User: The target is a DUF4936 family protein from Pseudomonadota.

Target sequence: MTDLYVYYRVARPRLTEARAAAAAVLDTMAASSGVTGTLHQRADDALTWMEVYRNIPDADPFLVTLDAAVDAAGLMACLDGERHVERFILCA

Starting nanobody, numbered sequentially along the chain: QVQLVESGGRLVQTGGSLRLSCAASGDIFSILAMGWFRQAPGKEREFVAAIFWSDGSTYYADSVAGRFTISRDNAKNTVALQMNSLKPEDTAIYYCAAYRSTRSGGIKKYWGQGTQVTVSS

Predicted structure:
């Protein structure tokens, strides 16, 4: 079981578009994988967002599908800088 | 670095069939998956199909499920997309994609140059 943490900074002029794109990504992943993600903003920076996906059975197909959903939603065009993806597993 | 070369795009009639091919070269040993995306004029690029290297499992967009089949030849590092029952709405530039794992646990995606598929009525 893998948890994914995906974070990026939104370009301020595209905030409305970014919110719609991120929502579309979360909806796509819930529909395709059954994993419901949550969207967070950094407490001290409202333009830094994190998507959290928990309890992923097979991270590799999930990551590929997630990348496709991001591309389809146009999220990258709304960002200031890079999108980061990190995988975590539960400590024993 | 991964290089991807597509081939097989051409003009076909509605209801026809077409087979696209994509050959991968370079740093191919950590490829997780390969697949196909397409972009029609005035539209965003959309996912078509993917095949995973580890177990050969396949995934298809709803719009092509049952009509398109993705397959691979690991010995030649080639994936193919068999497209049957083609419709005018399948007209697009088809791009091969490859996904590699990164050291940080994410993925990196590589694109081919694209091959044009045109389906006439």
């Amino acid at each position: 079981m893998t948890d994914l943490y995906v974070y990026y900074r939104v370009a301020r002029p595209r905030l409305t578009e970014a919110r719609a794109a991120a929502a579309a990504v979360l909806d796509t992943m819930a529909a395709s994988s059954g994993v419901t993600g949550t969207l967070h903003q950094r407490a001290d920076d409202a333009l830094t967002w994190m998507e959290v996906y928990r309890n992923i059975p097979d991270a590799d197909p999930f990551l590929v599908t997630l990348d496709a959903a991001v591309d389809a939603a146009g999220l990258m065009a709304c960002l200031d800088g890079e999108r980061h993806v990190e995988r975590f597993i539960l400590c024993a | 670095q991964v290089q991807l070369v597509e081939s097989g795009g051409r003009l076909v009639q509605t209801g026809g069939s077409l087979r696209l091919s994509c050959a991968a070269s370079g740093d191919i040993f950590s490829i997780l998956a390969m697949g196909w995306f397409r972009q029609a004029p005035g539209k965003e690029r959309e996912f078509v199909a993917a095949i995973f290297w580890s177990d050969g499992s396949t995934y298809y967009a709803d719009s092509v499920a049952g009509r398109f089949t993705i397959s691979r030849d690991n010995a030649k590092n080639t994936v193919a997309l068999q497209m049957n029952s083609l419709k005018p709405e399948d007209t697009a530039i088809y791009y091969c994609a490859a996904y590699r794992s990164t050291r940080s646990g994410g993925i990196k995606k590589y694109w081919g140059q694209g091959t044009q598929v045109t389906v006439s009525s």

Expert: Structures and shifts in binding are computational predictions, unconfirmed by measurement.

User: What does p.Phe52Val/p.Ile107Phe do to the nanobody?

Expert: Predicted affinity rises, and this becomes the working design. In CDR2, Phe52 lies against target Asp60, Pro61 and Val64, whereas valine keeps only Pro61 in this model. In CDR3, Phe107 meets target Leu63 and Asp67, as isoleucine does. Neither change can be credited alone.

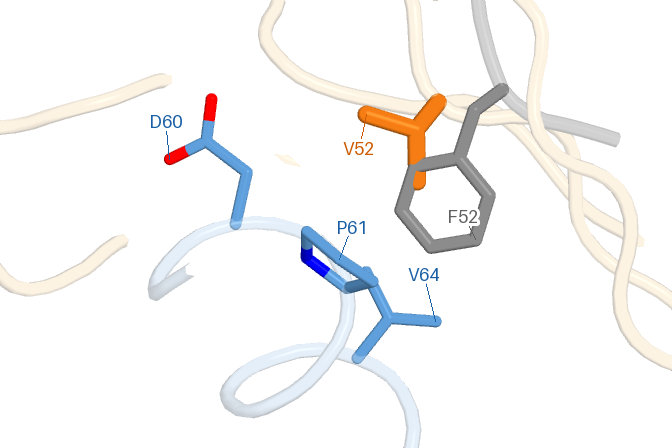
The p.Phe52Val change, old side chain gray and new orange, with target Asp60, Pro61 and Val64 in blue. Only one of the repeated predictions is pictured each time, with dashes for its possible hydrogen bonds; the text follows the consensus of the predictions, so the two can differ.

User: What about p.Val52Leu/p.Tyr99Met?

Expert: Predicted affinity falls sharply, so the candidate is dropped. It alters the contact with target Pro61 and removes the CDR3 tyrosine's hydrogen bond to target Asp67. No reliable complex emerges to show which matters more.

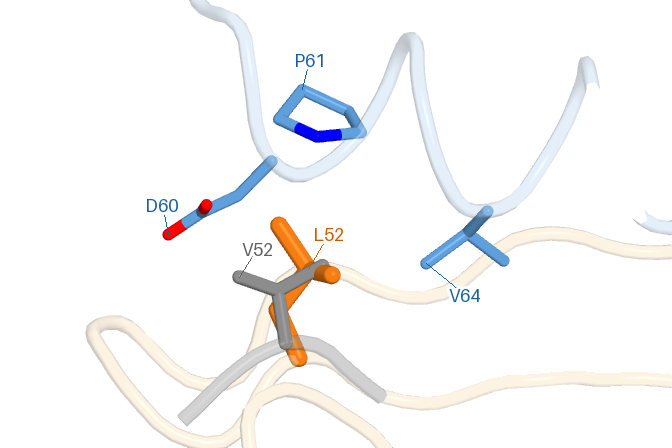
The p.Val52Leu change beside target Asp60, Pro61 and Val64.

User: And p.Leu32Ile?

Expert: It is predicted to be advantageous and is kept. In CDR1, leucine only grazes target Asp60, Val64 and Arg87, while isoleucine settles against Asp60, perhaps because it branches nearer the backbone. Framework Phe37 loses contact with target Asp71.

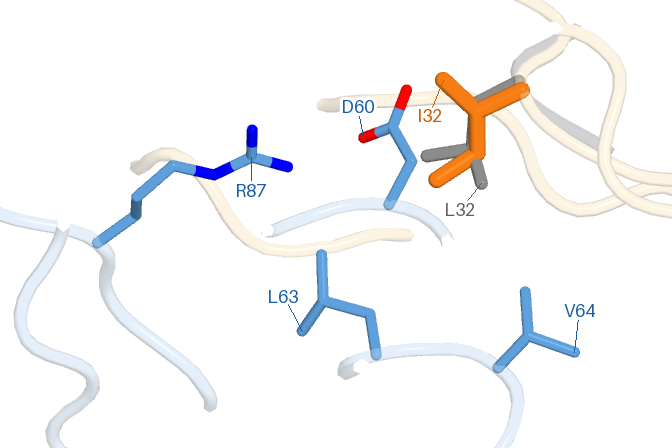
The p.Leu32Ile change near target Asp60, Leu63, Val64 and Arg87.

User: How does p.Tyr59Asn fare?

Expert: Predicted affinity is much higher, and Asn59 joins the working design. The CDR2 tyrosine skims target Pro61, Val64 and Thr65. Asparagine rests on Thr65 and hydrogen-bonds to it, suggesting that a short polar group suits this helical spot. Binder Asp55 also gains contact with Pro61.

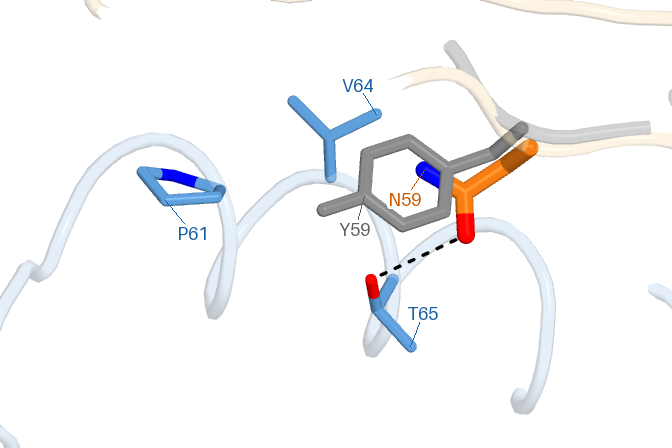
The p.Tyr59Asn change with target Pro61, Val64 and Thr65.

User: What happens with p.Asp55Thr/p.Asn59Tyr/p.Ser104Thr?

Expert: The calculation strongly disfavors it, and none is kept. Binder position 55 loosens from target Pro61, and position 59 loses its hydrogen bond to target Thr65. In CDR3, position 104 gives up its bonds to the target's Val85 to Arg87 strand. Undoing Asn59 probably contributes.

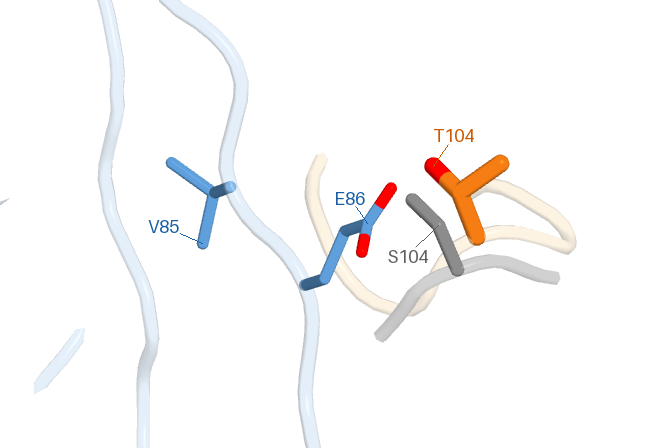
The p.Ser104Thr change beside target Val85 and Glu86.

User: What about p.Tyr99Phe?

Expert: Predicted affinity is lower, so tyrosine stays. Phenylalanine still touches target Asp67, but lacks the hydroxyl to bond with it and loses contact with target Val64. The ring alone seems an incomplete substitute.

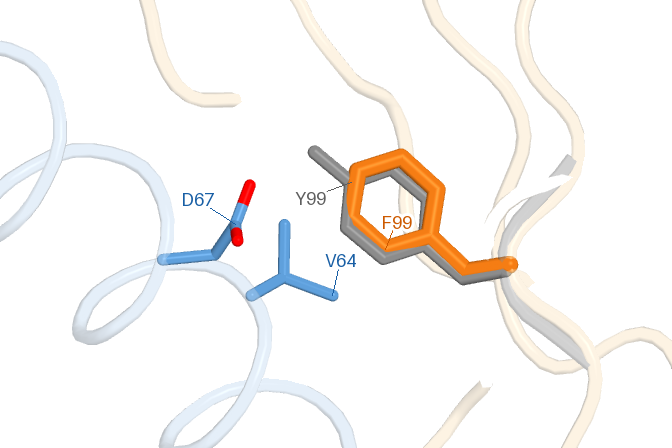
The p.Tyr99Phe change with target Val64 and Asp67.

User: And p.Asp55Glu/p.Tyr99Phe/p.Phe107Ser?

Expert: This is predicted to be severely damaging and is discarded. No dependable arrangement is modelled. Losing the Phe107 ring, which covers target Leu63 and Asp67, plausibly compounds the missing tyrosine hydroxyl, though Glu55 may also matter.

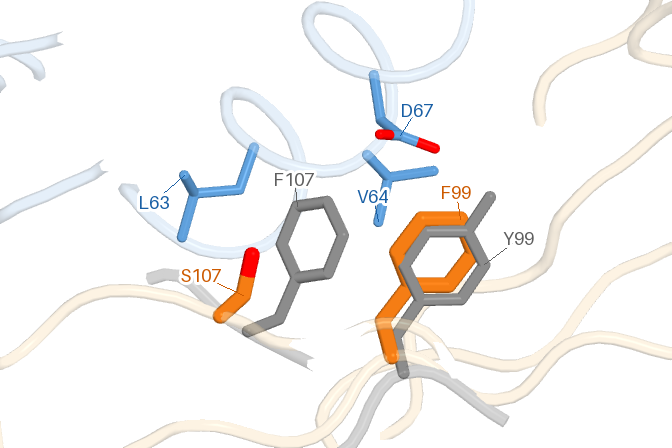
The p.Tyr99Phe/p.Phe107Ser changes near target Leu63, Val64 and Asp67.

User: What does p.Ser104Thr do alone?

Expert: It is predicted to be tolerated, without gain, so the working design keeps serine. Both residues hydrogen-bond to the backbone of target Val85 and pair backbone to backbone with target Arg87. Threonine loses contact with target Glu86 at no evident cost.

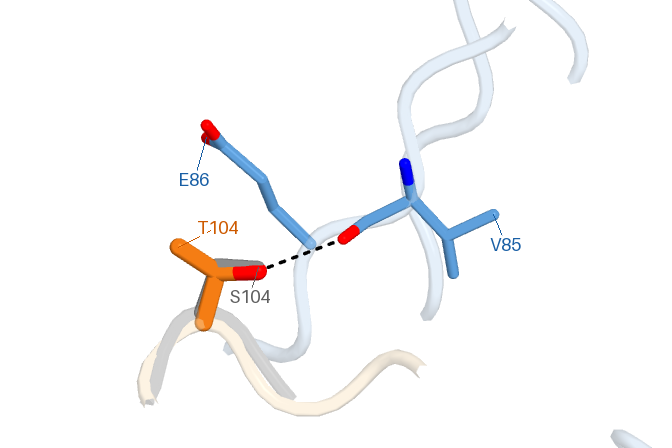
The p.Ser104Thr change with target Val85 and Glu86.

User: How about p.Ile32Val?

Expert: Predicted affinity falls, and isoleucine remains. Both touch target Asp60, but binder Phe107 shifts from target Asp67 to Val64. Since leucine also trails isoleucine, size and branching may both count.

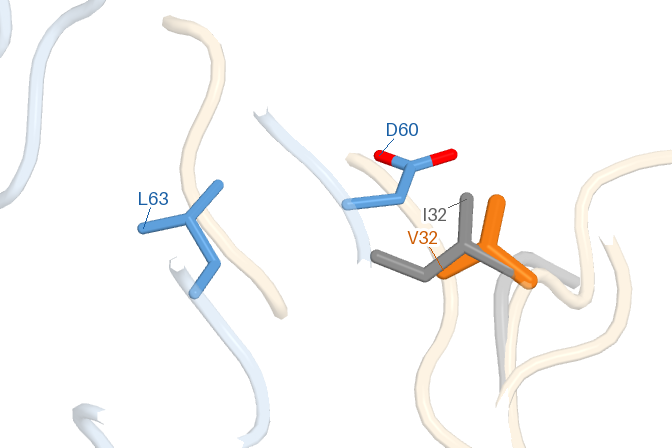
The p.Ile32Val change beside target Asp60 and Leu63.

User: And p.Val52Lys?

Expert: Predicted affinity is far lower, so valine stays. In the current working design, it nestles against target Asp60, Pro61 and Val64. The lysine candidate cannot be placed reliably. A long, charged chain may fit poorly here despite the nearby acids.

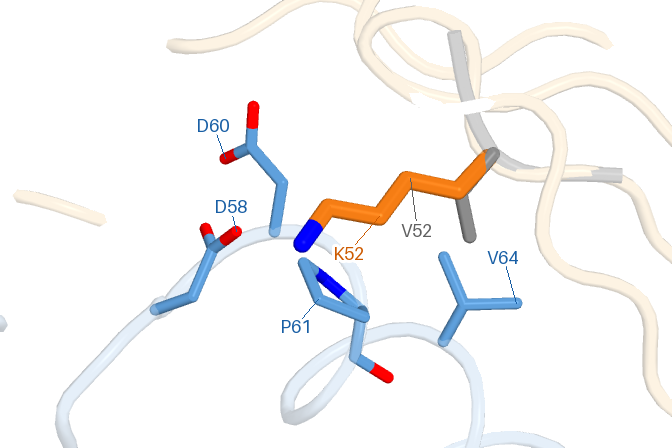
The p.Val52Lys variant laid onto the earlier design's pose, with target Asp58, Asp60, Pro61 and Val64.

User: What comes of p.Gly106Leu?

Expert: It is disfavored by the calculation and dropped. The CDR3 glycine brushes target Leu63 and Val85, while leucine reaches target Glu86. Binder Gly105 and Phe107 now pair with the target strand's backbone, but Ser104 loses its bonds there and Asn59 its packing against target Thr65. The exchange apparently costs more than it returns.

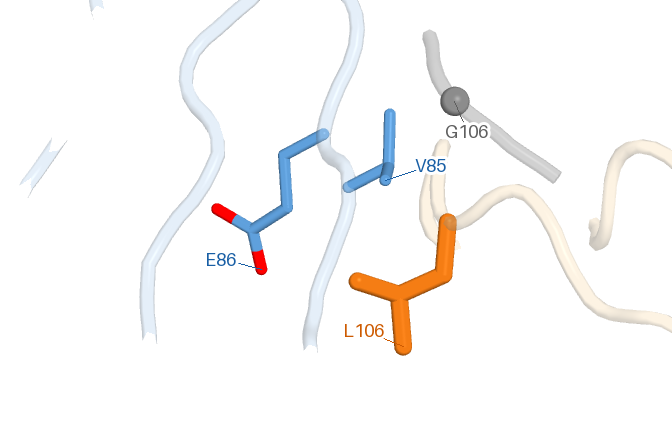
The p.Gly106Leu change, old binder laid onto the new pose, with target Val85 and Glu86.

User: What about p.Ile28Thr/p.Ser104Thr?

Expert: Predicted affinity is essentially unchanged, and neither is adopted. CDR1 position 28 makes no consistent target contact with either side chain, and Thr104 preserves the hydrogen bonds to target Val85 and Arg87.

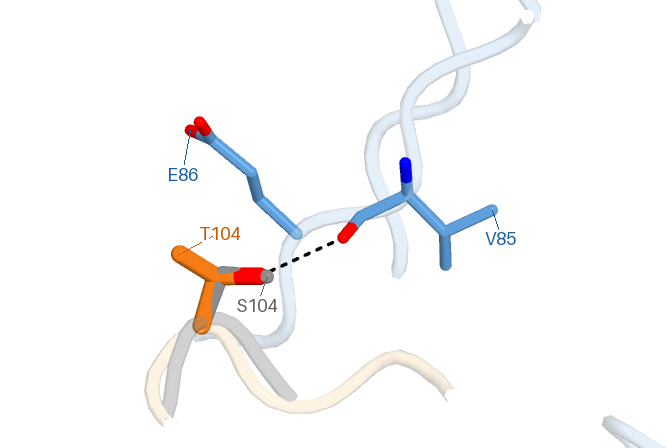
The p.Ser104Thr change near target Val85 and Glu86.

User: How does p.Val52Asn fare?

Expert: It is predicted to be highly damaging and is rejected. Asparagine retains target Pro61 and Val64 but loses Asp60. Although binder Ala33 gains Val64, binder Asp55 leaves Pro61 and Ser104 loses its bond to target Val85. A polar amide probably suits this nonpolar patch poorly.

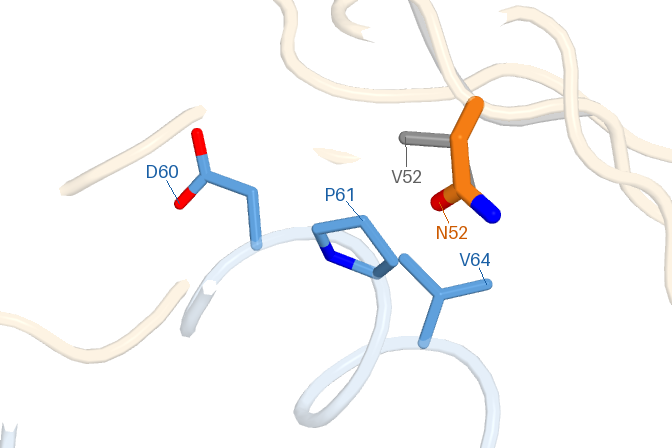
The p.Val52Asn change with target Asp60, Pro61 and Val64.

User: And p.Ser54Arg?

Expert: Predicted affinity holds about level, so serine stays. In CDR2, it only skirts target Asp58, Asp60 and Pro61, whereas arginine forms salt bridges with both aspartates. Losses elsewhere may offset these: binder Asp55 leaves Pro61, and Gly105 loses its hydrogen bond to target Arg87.

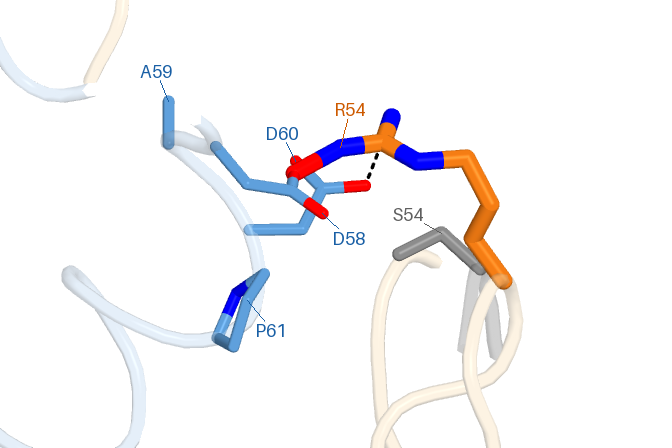
The p.Ser54Arg change beside target Asp58, Ala59, Asp60 and Pro61.

User: What does p.Ser57Tyr/p.Gly105Ala do?

Expert: Predicted affinity falls steeply, and the working design stands. Ser57 in CDR2 lightly touches target Pro61, while the Gly105 backbone bonds to target Arg87. Added bulk or reduced loop flexibility could be responsible, but without a trustworthy complex the cause is unresolved.

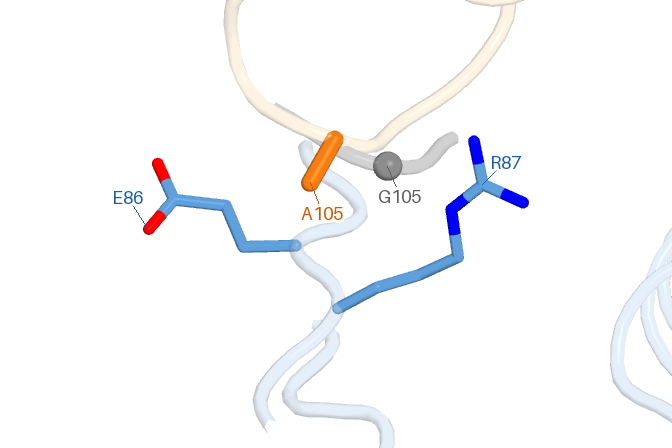
The p.Gly105Ala change near target Glu86 and Arg87.

User: How about p.Tyr99Asn?

Expert: It is heavily disfavored by the calculation and set aside. No convincing binding mode appears. Asparagine can form hydrogen bonds, but likely lacks tyrosine's reach to target Asp67 and its broad surface against target Val64.

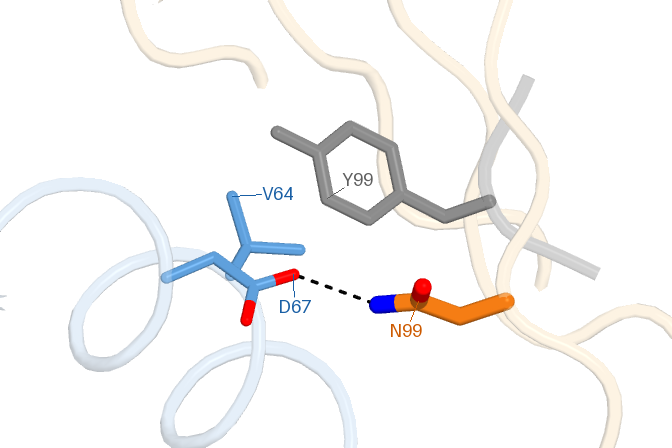
The p.Tyr99Asn change with target Val64 and Asp67.

User: And p.Ala50Asp?

Expert: Predicted affinity is much lower, so alanine remains. This CDR2 residue sits just at the edge of target Val64. The candidate's placement is uncertain, but aspartate may bury a charge beside that nonpolar side chain.

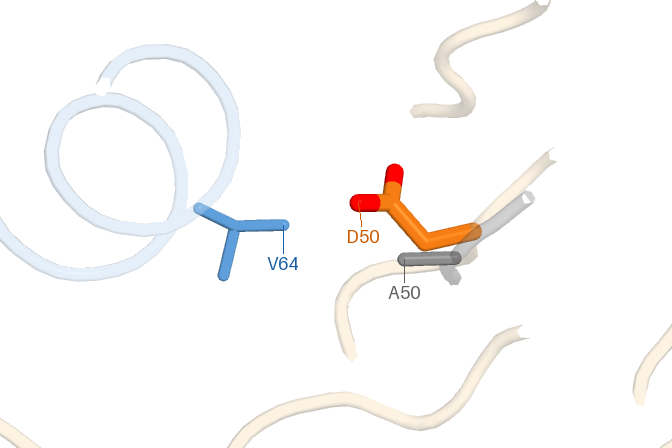
The p.Ala50Asp change beside target Val64.

User: What happens with p.Ile31Thr/p.Ser101Arg/p.Ser104Thr?

Expert: Predicted affinity rises, and all three enter the working design. Unlike serine, Arg101 in CDR3 engages the target, forming a salt bridge with its Asp60 despite lying near its positive Arg87. Thr104 keeps the strand contacts, position 31 has no lasting contact either way, and binder Gly105 loses its bond to Arg87. The salt bridge is a plausible cause, but no candidate isolates it.

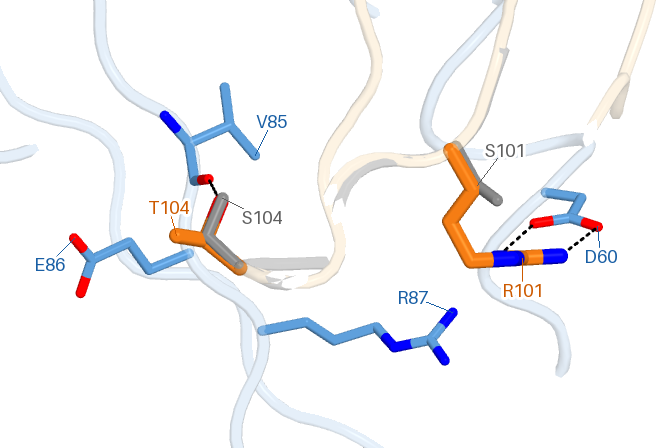
The p.Ser101Arg/p.Ser104Thr changes with target Asp60, Val85, Glu86 and Arg87.

User: Which design is best overall, and what does this target want?

Expert: That candidate is best, with a confidently modelled interface and much higher predicted affinity than the start. It carries p.Ile31Thr/p.Leu32Ile/p.Phe52Val/p.Tyr59Asn/p.Ser101Arg/p.Ser104Thr/p.Ile107Phe.

Final sequence: QVQLVESGGRLVQTGGSLRLSCAASGDIFSTIAMGWFRQAPGKEREFVAAIVWSDGSTNYADSVAGRFTISRDNAKNTVALQMNSLKPEDTAIYYCAAYRRTRTGGFKKYWGQGTQVTVSS

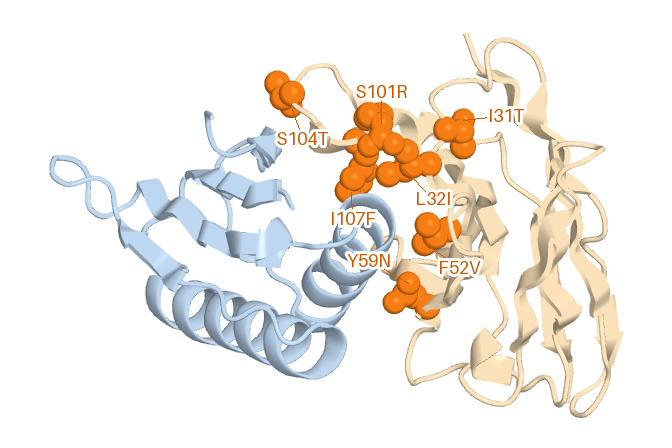
The final complex, target pale blue and binder pale orange, with side chains that differ from the start as orange spheres.

Along the target's helix, the predictions favor compact, branched side chains on the binder: Ile32 against Asp60, and Val52 against Asp60, Pro61 and Val64. They also favor hydrogen bonds of suitable reach, from binder Asn59 to Thr65 and binder Tyr99 to Asp67. The best design adds packing from its Phe107 on target Leu63 and Asp67, and from framework Phe47 on target Ala68 and Asp71. Its Arg101 and Lys109 form salt bridges with target Asp60 and Asp67, respectively. At the target's strand, serine or threonine serves at binder position 104.

The predictions argue against lysine or asparagine at binder position 52, aspartate at 50, leucine at 106, and replacing Tyr99. Extra salt bridges, as with Arg54, need not raise predicted affinity.